Side-chain substitutions at an antibody interface with protein S100

The starting design is an antibody Fv that sits across several helices of its target, protein S100, and the loops between them.

Target sequence: MAKMSSPTETERCIESLIAVFQKYAGKDGNKTNLSKTEFLSFMNTELAAFTKSQKDAGVLDRMMKRLDVNSDGQLDFQEFLNLIGGLAVACHESLTSSRKFI

Starting design: VH: QVQLVQSGAEVKKPGSSVKVSCKASGGTFVLSLIHWVRQAPGQGLEWIGRILVFSGKANYNQKFKGRATITADKSTSTAYMELSSLRSEDTAVYYCARISLVGPGEELYWGQGTLVTVSS VL: QIQLTQSPSSLSASVGDRVTITCSASSSDSDIYWYQQKPGKAPKAWIYYDTNLVSGVPSRFSGSGSGTDYTLTISSLQPEDFATYYCQQEYGTLWTFGGGTKVEIK

Computed backbone of the complex, before any changes:
């Protein structure tokens, strides 16, 4: 299966995002969505450095409430990708802005 | 940093609809939560609803569910609030307000407001 | 129904007075914001996450409280503090505003 493929760098990034989502999704029964518990696991494991950089002890709790993951909703793969894409854009803008001012 | 510029004042007849726009600049629009709040003349602030931009998911004050529709256009960094079946009681200044899913908690910004007047 | 009860609805005070505005939430699982609004202007964020002053807000302002009961205090009222102040609760996805407190300086 994966051994027969010779993916490009971008294809590897896509495969990795799918694999990370699948690693955390469905441990609580629903493989198509991240539950609250699964989202916390993801953030604390895969985005720990980003989480610490926010310098806000309540950041994950506020994020969960604002994402509507905490009690009422779950995060599907499309919403997961949108979140990752938004974080990536924010990181890119920060680096670009810093270079322009340096 | 973040600036929110809203569309101009509107005069509407009862029974019609209004769509107010809120264009954001600065910050990362896709990470935004855009809230809509209105203020009738001489009255307090009333929450209408919000949208989480990256998901397109909107949540509404139950009072406005069925009449309000909140949307966002990522390509133009613009959020919209449409209110249908207008009545004279809907005369108010309509504000958009933006917070980010991440970032400093003090970064909560308001648009300049849009006066919507409903008169027969 | 999430509700936020703010009192008083209005007050008159002299320059230099200590002013206290209270805000009672029907639920404790929330963050509280305070806003200052001057006539004809949009509200401005003043206090965030219960107690934190927004950058540029004078140190005579303070926020306190926890659970369901919150207070905005102005330790020594100044002429530029004439405004209406609103508390606002963020509870899950919902925003709820207090009724506002109009502060008049005599």
């Amino acid at each position: 299966m994966a051994k027969m493929s010779s993916p490009t760098e971008t294809e590897r990034c896509i495969e990795s995002l799918i694999a990370v989502f699948q690693k955390y999704a469905g441990k609580d029964g629903n493989k198509t969505n991240l539950s609250k518990t699964e989202f916390l696991s993801f953030m604390n494991t895969e985005l720990a450095a980003f989480t610490k950089s926010q310098k806000d002890a309540g950041v994950l709790d506020r994020m969960m409430k604002r994402l509507d993951v905490n009690s009422d909703g779950q995060l599907d793969f499309q919403e997961f990708l949108n979140l990752i894409g938004g974080l990536a854009v924010a990181c890119h803008e920060s680096l670009t802005s810093s270079r322009k001012f340096i | 940093q973040v600036q929110l510029v809203q569309s101009g004042a509107e005069v509407k007849k009862p029974g019609s609809s209004v769509k107010v726009s809120c264009k954001a600049s600065g910050g990362t629009f896709v990470l935004s939560l855009i809230h809509w709040v209105r203020q009738a003349p001489g009255q307090g602030l009333e929450w209408i609803g919000r949208i989480l931009v990256f998901s397109g998911k909107a949540n509404y004050n139950q009072k406005f569910k069925g009449r309000a529709t909140i949307t966002a256009d990522k390509s133009t960094s613009t959020a919209y609030m449409e209110l249908s079946s207008l009545r004279s009681e809907d005369t108010a200044v309509y504000y958009c307000a933006r917070i980010s899913l991440v970032g400093p908690g003090e970064e909560l910004y308001w648009g300049q407001g849009t006066l919507v007047t409903v008169s027969s | 129904q999430i509700q936020l009860t703010q009192s008083p609805s209005s007050l008159s005070a002299s320059v230099g007075d200590r002013v206290t505005i209270t805000c009672s939430a029907s639920s404790s699982d929330s963050d509280i914001y305070w806003y200052q609004q001057k006539p004809g202007k949009a509200p401005k964020a003043w206090i965030y996450y219960d107690t934190n002053l927004v950058s540029g807000v004078p140190s005579r302002f303070s926020g306190s409280g926890s659970g369901t009961d919150y207070t905005l205090t102005i330790s020594s009222l100044q002429p530029e503090d004439f405004a209406t102040y609103y508390c606002q609760q963020e509870y899950g996805t919902l925003w709820t505003f207090g009724g506002g407190t109009k502060v008049e300086i005599k």

Residues are numbered sequentially along each chain, and those without a heavy-chain or light-chain label belong to the target. The heavy-chain loops cover a nonpolar surface that includes F50, M63, L67, L83 and L87, while acidic light-chain residues pair with R62, K65 and R66. All structures and changes in binding come from computation, not experiment. Each variant is compared with the parent sequence, the best design up to that point.

The first variant combines heavy-chain I99T, V102D and L108Y in CDR-H3, where the isoleucine touches R66, the valine touches F50 and the leucine has no stable partner. The modelled interaction gets weaker. The tyrosine hydrogen-bonds to R66, but the threonine and aspartate make little contact. A charge beside nonpolar F50 and L87 is plausibly costly.

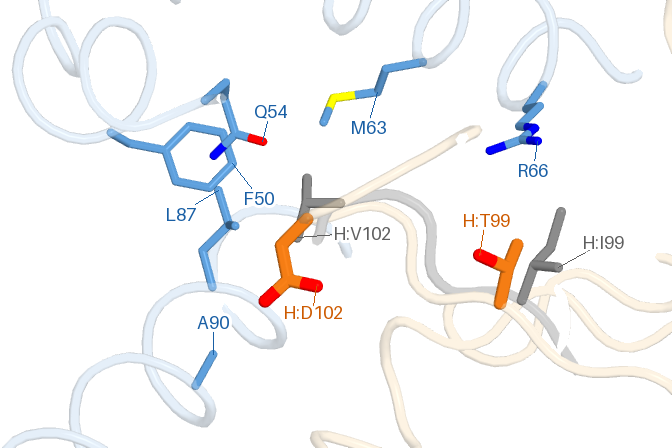
Heavy-chain V102D and I99T near F50, Q54 and R66, with old side chains gray, new ones orange and target residues blue. In every panel, a dashed line is a polar contact in that particular model; only those that persist from model to model count as bonds in the text.

Heavy-chain T28S and V102N replace a CDR-H1 threonine lying against V89 and A90 and the same valine beside F50. This brings a predicted gain, and both substitutions enter the parent sequence. The serine hydrogen-bonds to E93, while the asparagine meets F50 and M63 and hydrogen-bonds to Q54. A neutral amide may suit this partly polar site better than a carboxylate.

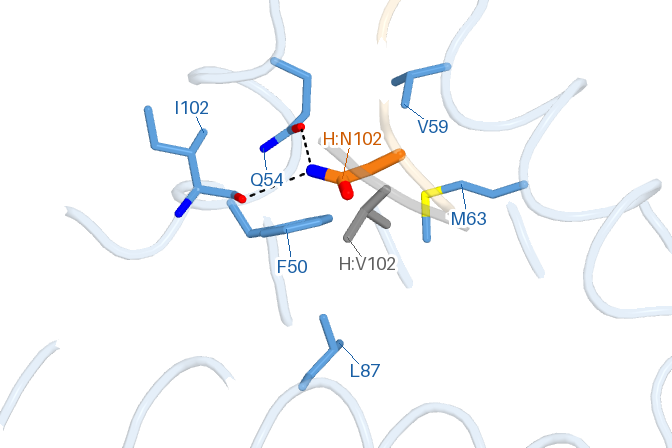
Heavy-chain V102N among F50, Q54, V59 and M63.

Heavy-chain L101F and G103I come with light-chain D31E. The leucine contacts M63 and L67, it and the glycine make backbone hydrogen bonds to R66, and the aspartate pairs with R62. The predicted loss is large. No reliable binding arrangement emerges, so crowding by the enlarged CDR-H3 residues is only a conjecture.

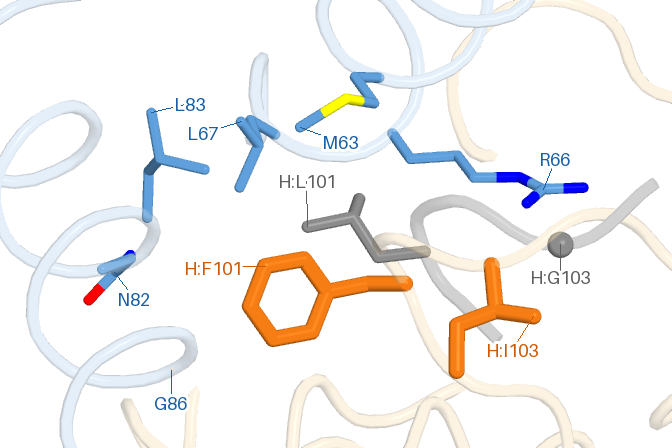
Heavy-chain L101F and G103I with M63, R66 and L67.

Heavy-chain R50Y, K57F and E107Y alter, respectively, a hydrogen bond to the R66 backbone, a contact with V69 and a salt bridge to K55. Predicted binding weakens. The phenylalanine still meets V69, but neither tyrosine reproduces its predecessor's polar interaction, which may explain the loss.

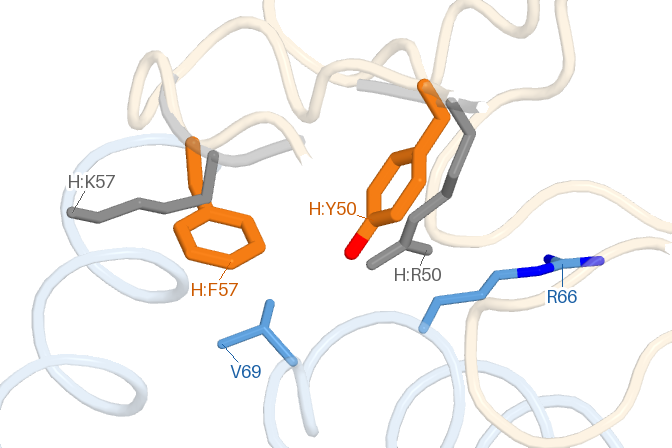
Heavy-chain R50Y and K57F beside R66 and V69.

Heavy-chain S55K lengthens a CDR-H2 residue resting on N82. The result is a predicted loss. The lysine reaches L75, E79 and the Q74 backbone, but the antibody shifts and CDR-H1 loses its hydrogen bonds to E93 and R99. Accommodating the lysine apparently costs more than its new contacts return.

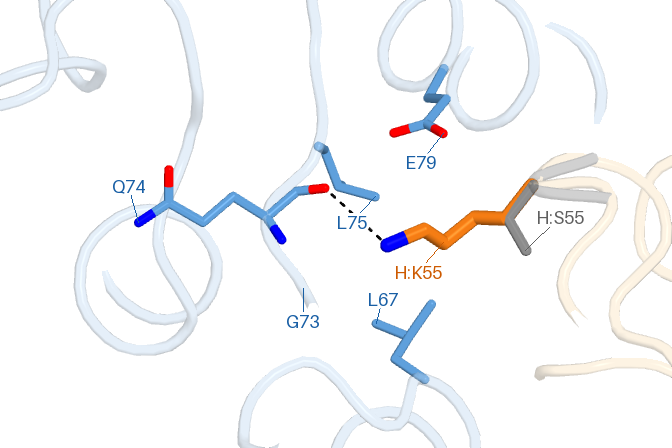
Heavy-chain S55K near Q74, L75 and E79, with the old binder superimposed on the new pose.

Heavy-chain L31M and F54M accompany light-chain T93V. The leucine lies on G86 and A90, the phenylalanine on L67, N82, L83 and G86, and the threonine on V69. The modelled interaction gets stronger, and all three are carried forward. Heavy-chain M31 adds L87, whereas heavy-chain M54 keeps only N82 and the valine makes scant contact. Flexible methionines may fit the helix more comfortably, but the contacts do not clearly explain the gain.

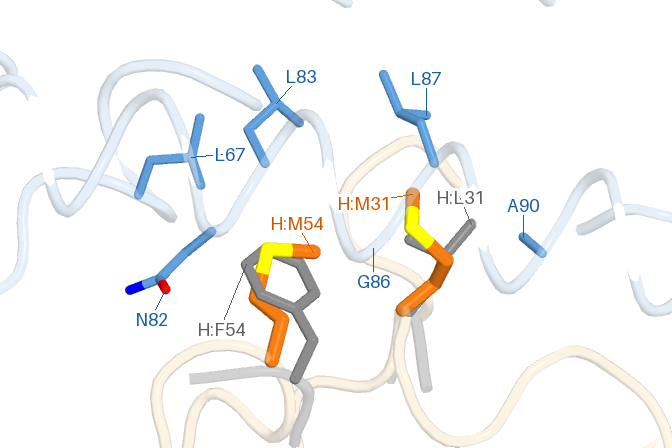
Heavy-chain F54M and L31M along N82, L83, G86, L87 and A90.

Heavy-chain N59M and E107W replace an asparagine hydrogen-bonded to the V69 backbone and the glutamate paired with K55. Predicted binding is about the same, so the parent sequence stays. The methionine leans on V69 and the tryptophan finds no lasting partner, suggesting that neither polar interaction is essential.

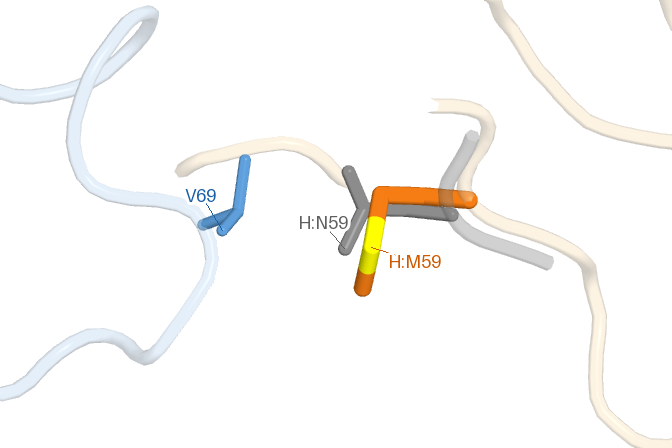
Heavy-chain N59M beside V69.

Heavy-chain L33F enlarges a CDR-H1 residue lying against R66, and light-chain G92L adds a side chain where CDR-L3 grazes K65. A large predicted loss follows. The phenylalanine still meets R66 and the leucine only brushes S71, while heavy-chain contacts with E93, L67 and V69 are lost elsewhere. Bulk at either site may unseat the neighbouring loops.

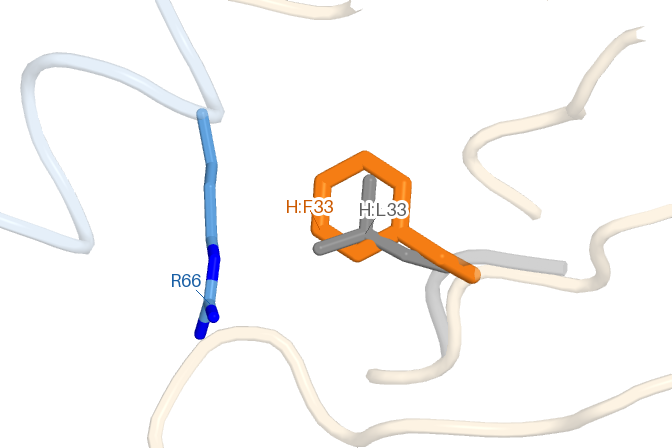
Heavy-chain L33F against R66.

Heavy-chain S28N and light-chain D31S change the serine bonded to E93 and the CDR-L1 aspartate paired with R62. The modelled interaction weakens. The asparagine keeps the E93 bond and adds A90, but the new serine scarcely reaches R62. Losing the charge pair may contribute here, although neither substitution is tested alone.

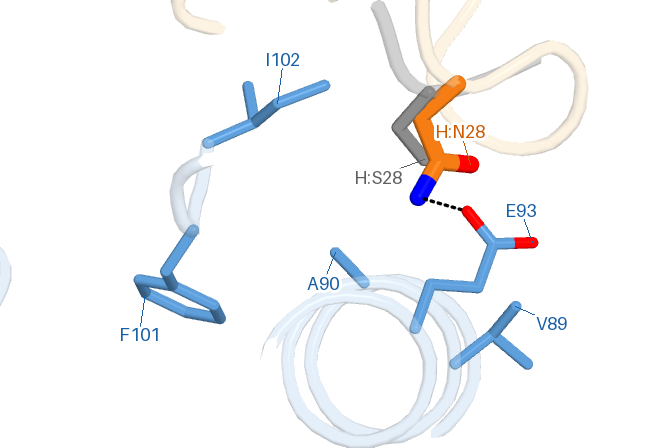
Heavy-chain S28N near V89, A90 and E93.

Heavy-chain R50F, at the arginine bonded to the R66 backbone, is combined with light-chain D29G and D31S, at aspartates that graze K65 and pair with R62. The variant shows a predicted loss. The phenylalanine rests on V69 and both light-chain positions disengage. The ring cannot supply arginine's hydrogen bond, and removing two acids probably reduces attraction to this basic helix.

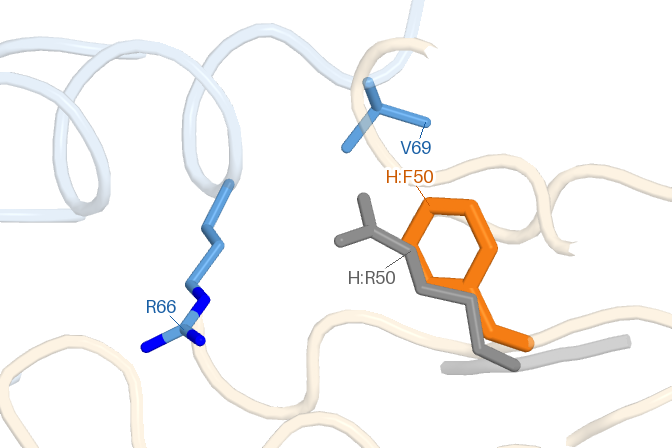
Heavy-chain R50F with R66 and V69.

Heavy-chain L52A and L101P replace two leucines touching L67, the second also engaging M63 and R66. The modelled interaction becomes much weaker, and the antibody cannot be placed with confidence. Both substitutions remove nonpolar surface, and proline also lacks a backbone NH and restricts the loop, any of which could be responsible.

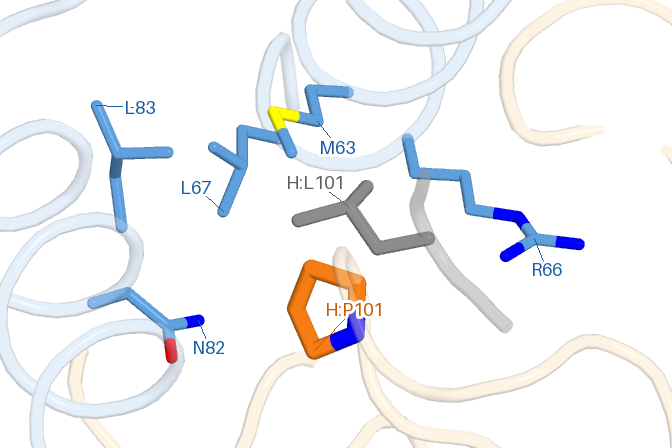
Heavy-chain L101P with M63, R66 and L67.

Light-chain Y49Q exchanges a CDR-L2 tyrosine that lies on R62 and hydrogen-bonds to R66. The prediction hardly moves, and the parent sequence is retained. The glutamine makes little contact and light-chain D31 loses its salt bridge, but new CDR-H3 backbone bonds to R62 and R66 may compensate.

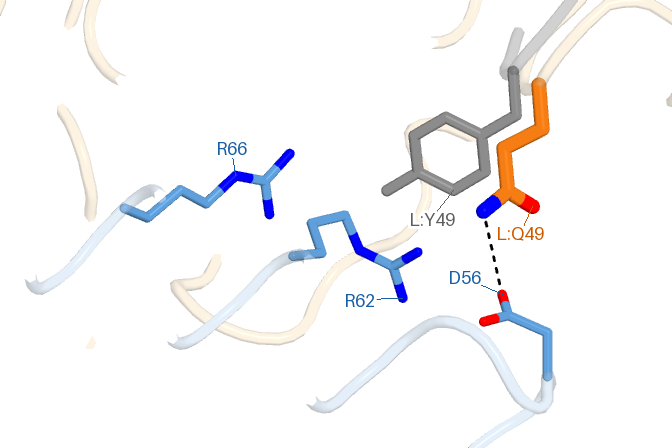
Light-chain Y49Q near D56, R62 and R66.

Light-chain E90D shortens the CDR-L3 acid paired with R66. There is no clear predicted gain or loss, and it is not kept. The aspartate falls short of a salt bridge, perhaps tolerably because R66 has other partners, now including the backbone of heavy-chain S100.

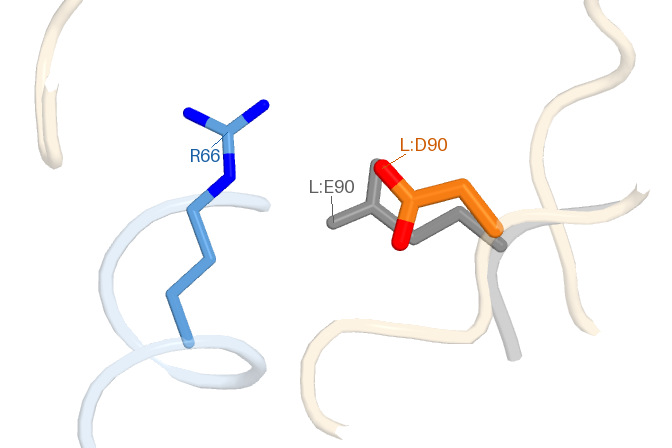
Light-chain E90D beside R66.

Heavy-chain L33I swaps the leucine against R66 for its isomer. The modelled interaction holds steady, as does the parent sequence. Isoleucine preserves the contact, suggesting that an aliphatic side chain of this size suffices.

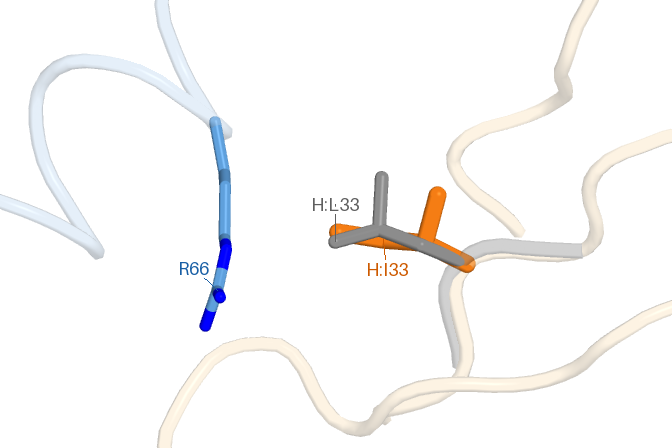
Heavy-chain L33I against R66.

Heavy-chain M31L, S55A and N102P alter the methionine on G86, L87 and A90, a serine grazing V69 and N82, and the asparagine among F50, Q54 and M63. Predicted binding falls sharply. The leucine keeps the same partners and the alanine remains marginal, but the proline offers Q54 no hydrogen bond. Adjacent heavy-chain L101 loses its backbone bond to R66, and heavy-chain S28 its bond to E93. Distortion of CDR-H3 is a plausible but unisolated cause.

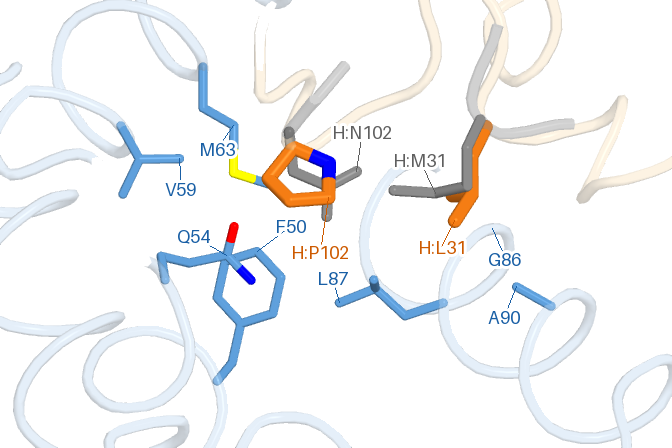
Heavy-chain N102P and M31L with F50, Q54, V59, L87 and A90.

Light-chain D31Y and Y49K replace the aspartate paired with R62 and the tyrosine touching R62 and R66. Predicted binding is essentially unchanged, and neither is adopted. The new tyrosine has no steady partner, while the lysine pairs with D56 despite lying near positively charged R62. That pairing and added CDR-H3 backbone bonds may offset the lost contacts.

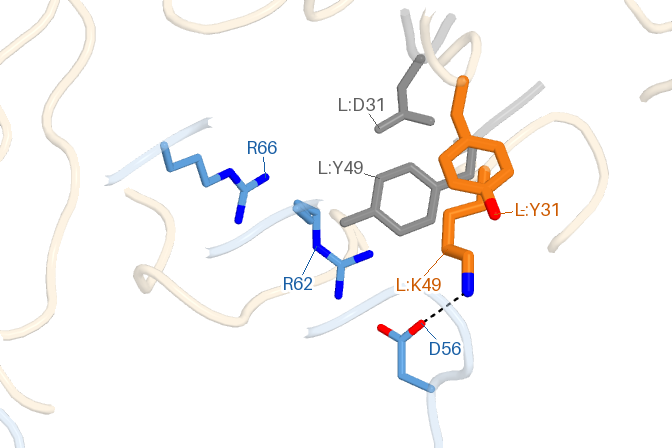
Light-chain Y49K and D31Y near D56, R62 and R66.

Heavy-chain S55F puts an aromatic ring where serine only brushes V69 and N82. The modelled interaction gets stronger, and the substitution joins the parent sequence. The ring contacts L67, V69, E79, N82 and L83, and neighbouring heavy-chain M54 gains L83. Phenylalanine probably fills a largely nonpolar hollow that serine leaves empty and charged lysine suits poorly.

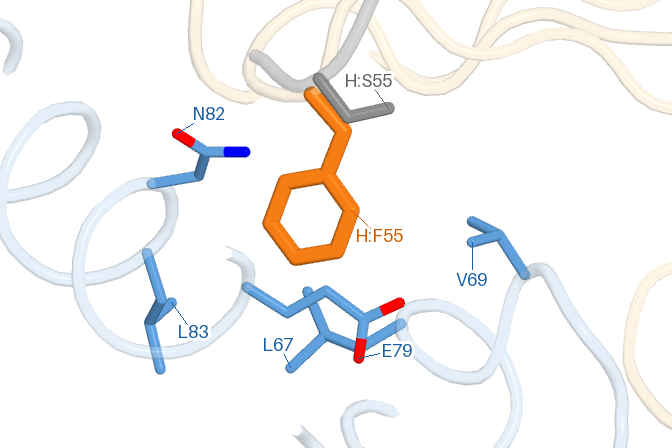
Heavy-chain S55F among L67, V69, E79, N82 and L83.

Heavy-chain G27R and S28G change a glycine whose backbone bonds to R99 and the serine bonded to E93. The prediction is about level, leaving the parent sequence in place. The arginine touches S94 and hydrogen-bonds to S97, while the new glycine holds E93 through its backbone, apparently an even exchange.

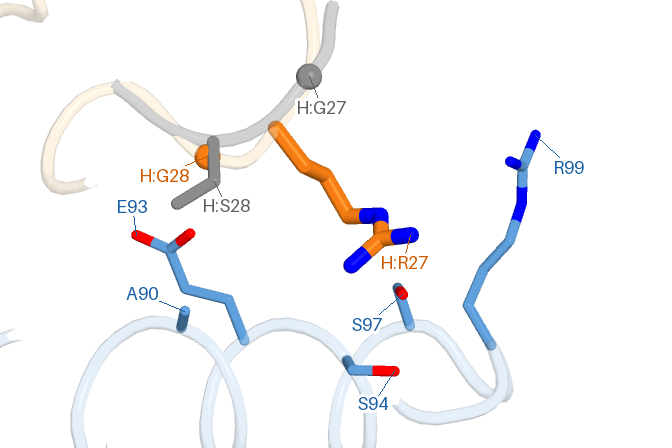
Heavy-chain G27R and S28G near E93, S94, S97 and R99.

The best design overall carries heavy-chain T28S, L31M, F54M, S55F and V102N with light-chain T93V. It shows a large predicted gain over the start, and its interface is modelled with confidence.

Final design: VH: QVQLVQSGAEVKKPGSSVKVSCKASGGSFVMSLIHWVRQAPGQGLEWIGRILVMFGKANYNQKFKGRATITADKSTSTAYMELSSLRSEDTAVYYCARISLNGPGEELYWGQGTLVTVSS VL: QIQLTQSPSSLSASVGDRVTITCSASSSDSDIYWYQQKPGKAPKAWIYYDTNLVSGVPSRFSGSGSGTDYTLTISSLQPEDFATYYCQQEYGVLWTFGGGTKVEIK

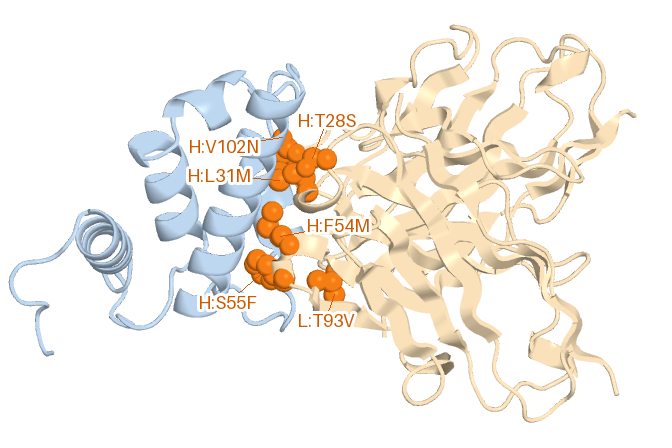
The final complex, with the target pale blue, the binder pale orange and side chains that differ from the start as orange spheres.

Against this target, the predictions favor a nonpolar centre with polar partners around it. The clearest preference, isolated by a single substitution, is phenylalanine at heavy-chain position 55, facing L67, V69 and L83. Leucines at heavy-chain positions 52 and 101 cover L67 and M63, and either leucine or isoleucine serves at heavy-chain position 33. Methionines at heavy-chain positions 31 and 54, a neutral amide at heavy-chain position 102 for Q54, and a hydrogen-bond partner for E93 at heavy-chain position 28 are supported only in combination.

Along R62, K65 and R66, the predictions favor keeping heavy-chain R50 and a generally acidic light-chain surface, although individual salt bridges can go when other bonds form. The changes to avoid, mostly judged from combined substitutions, are charge at heavy-chain positions 55 or 102, proline at heavy-chain positions 101 or 102, and added bulk at heavy-chain positions 33, 101 and 103 or light-chain position 92.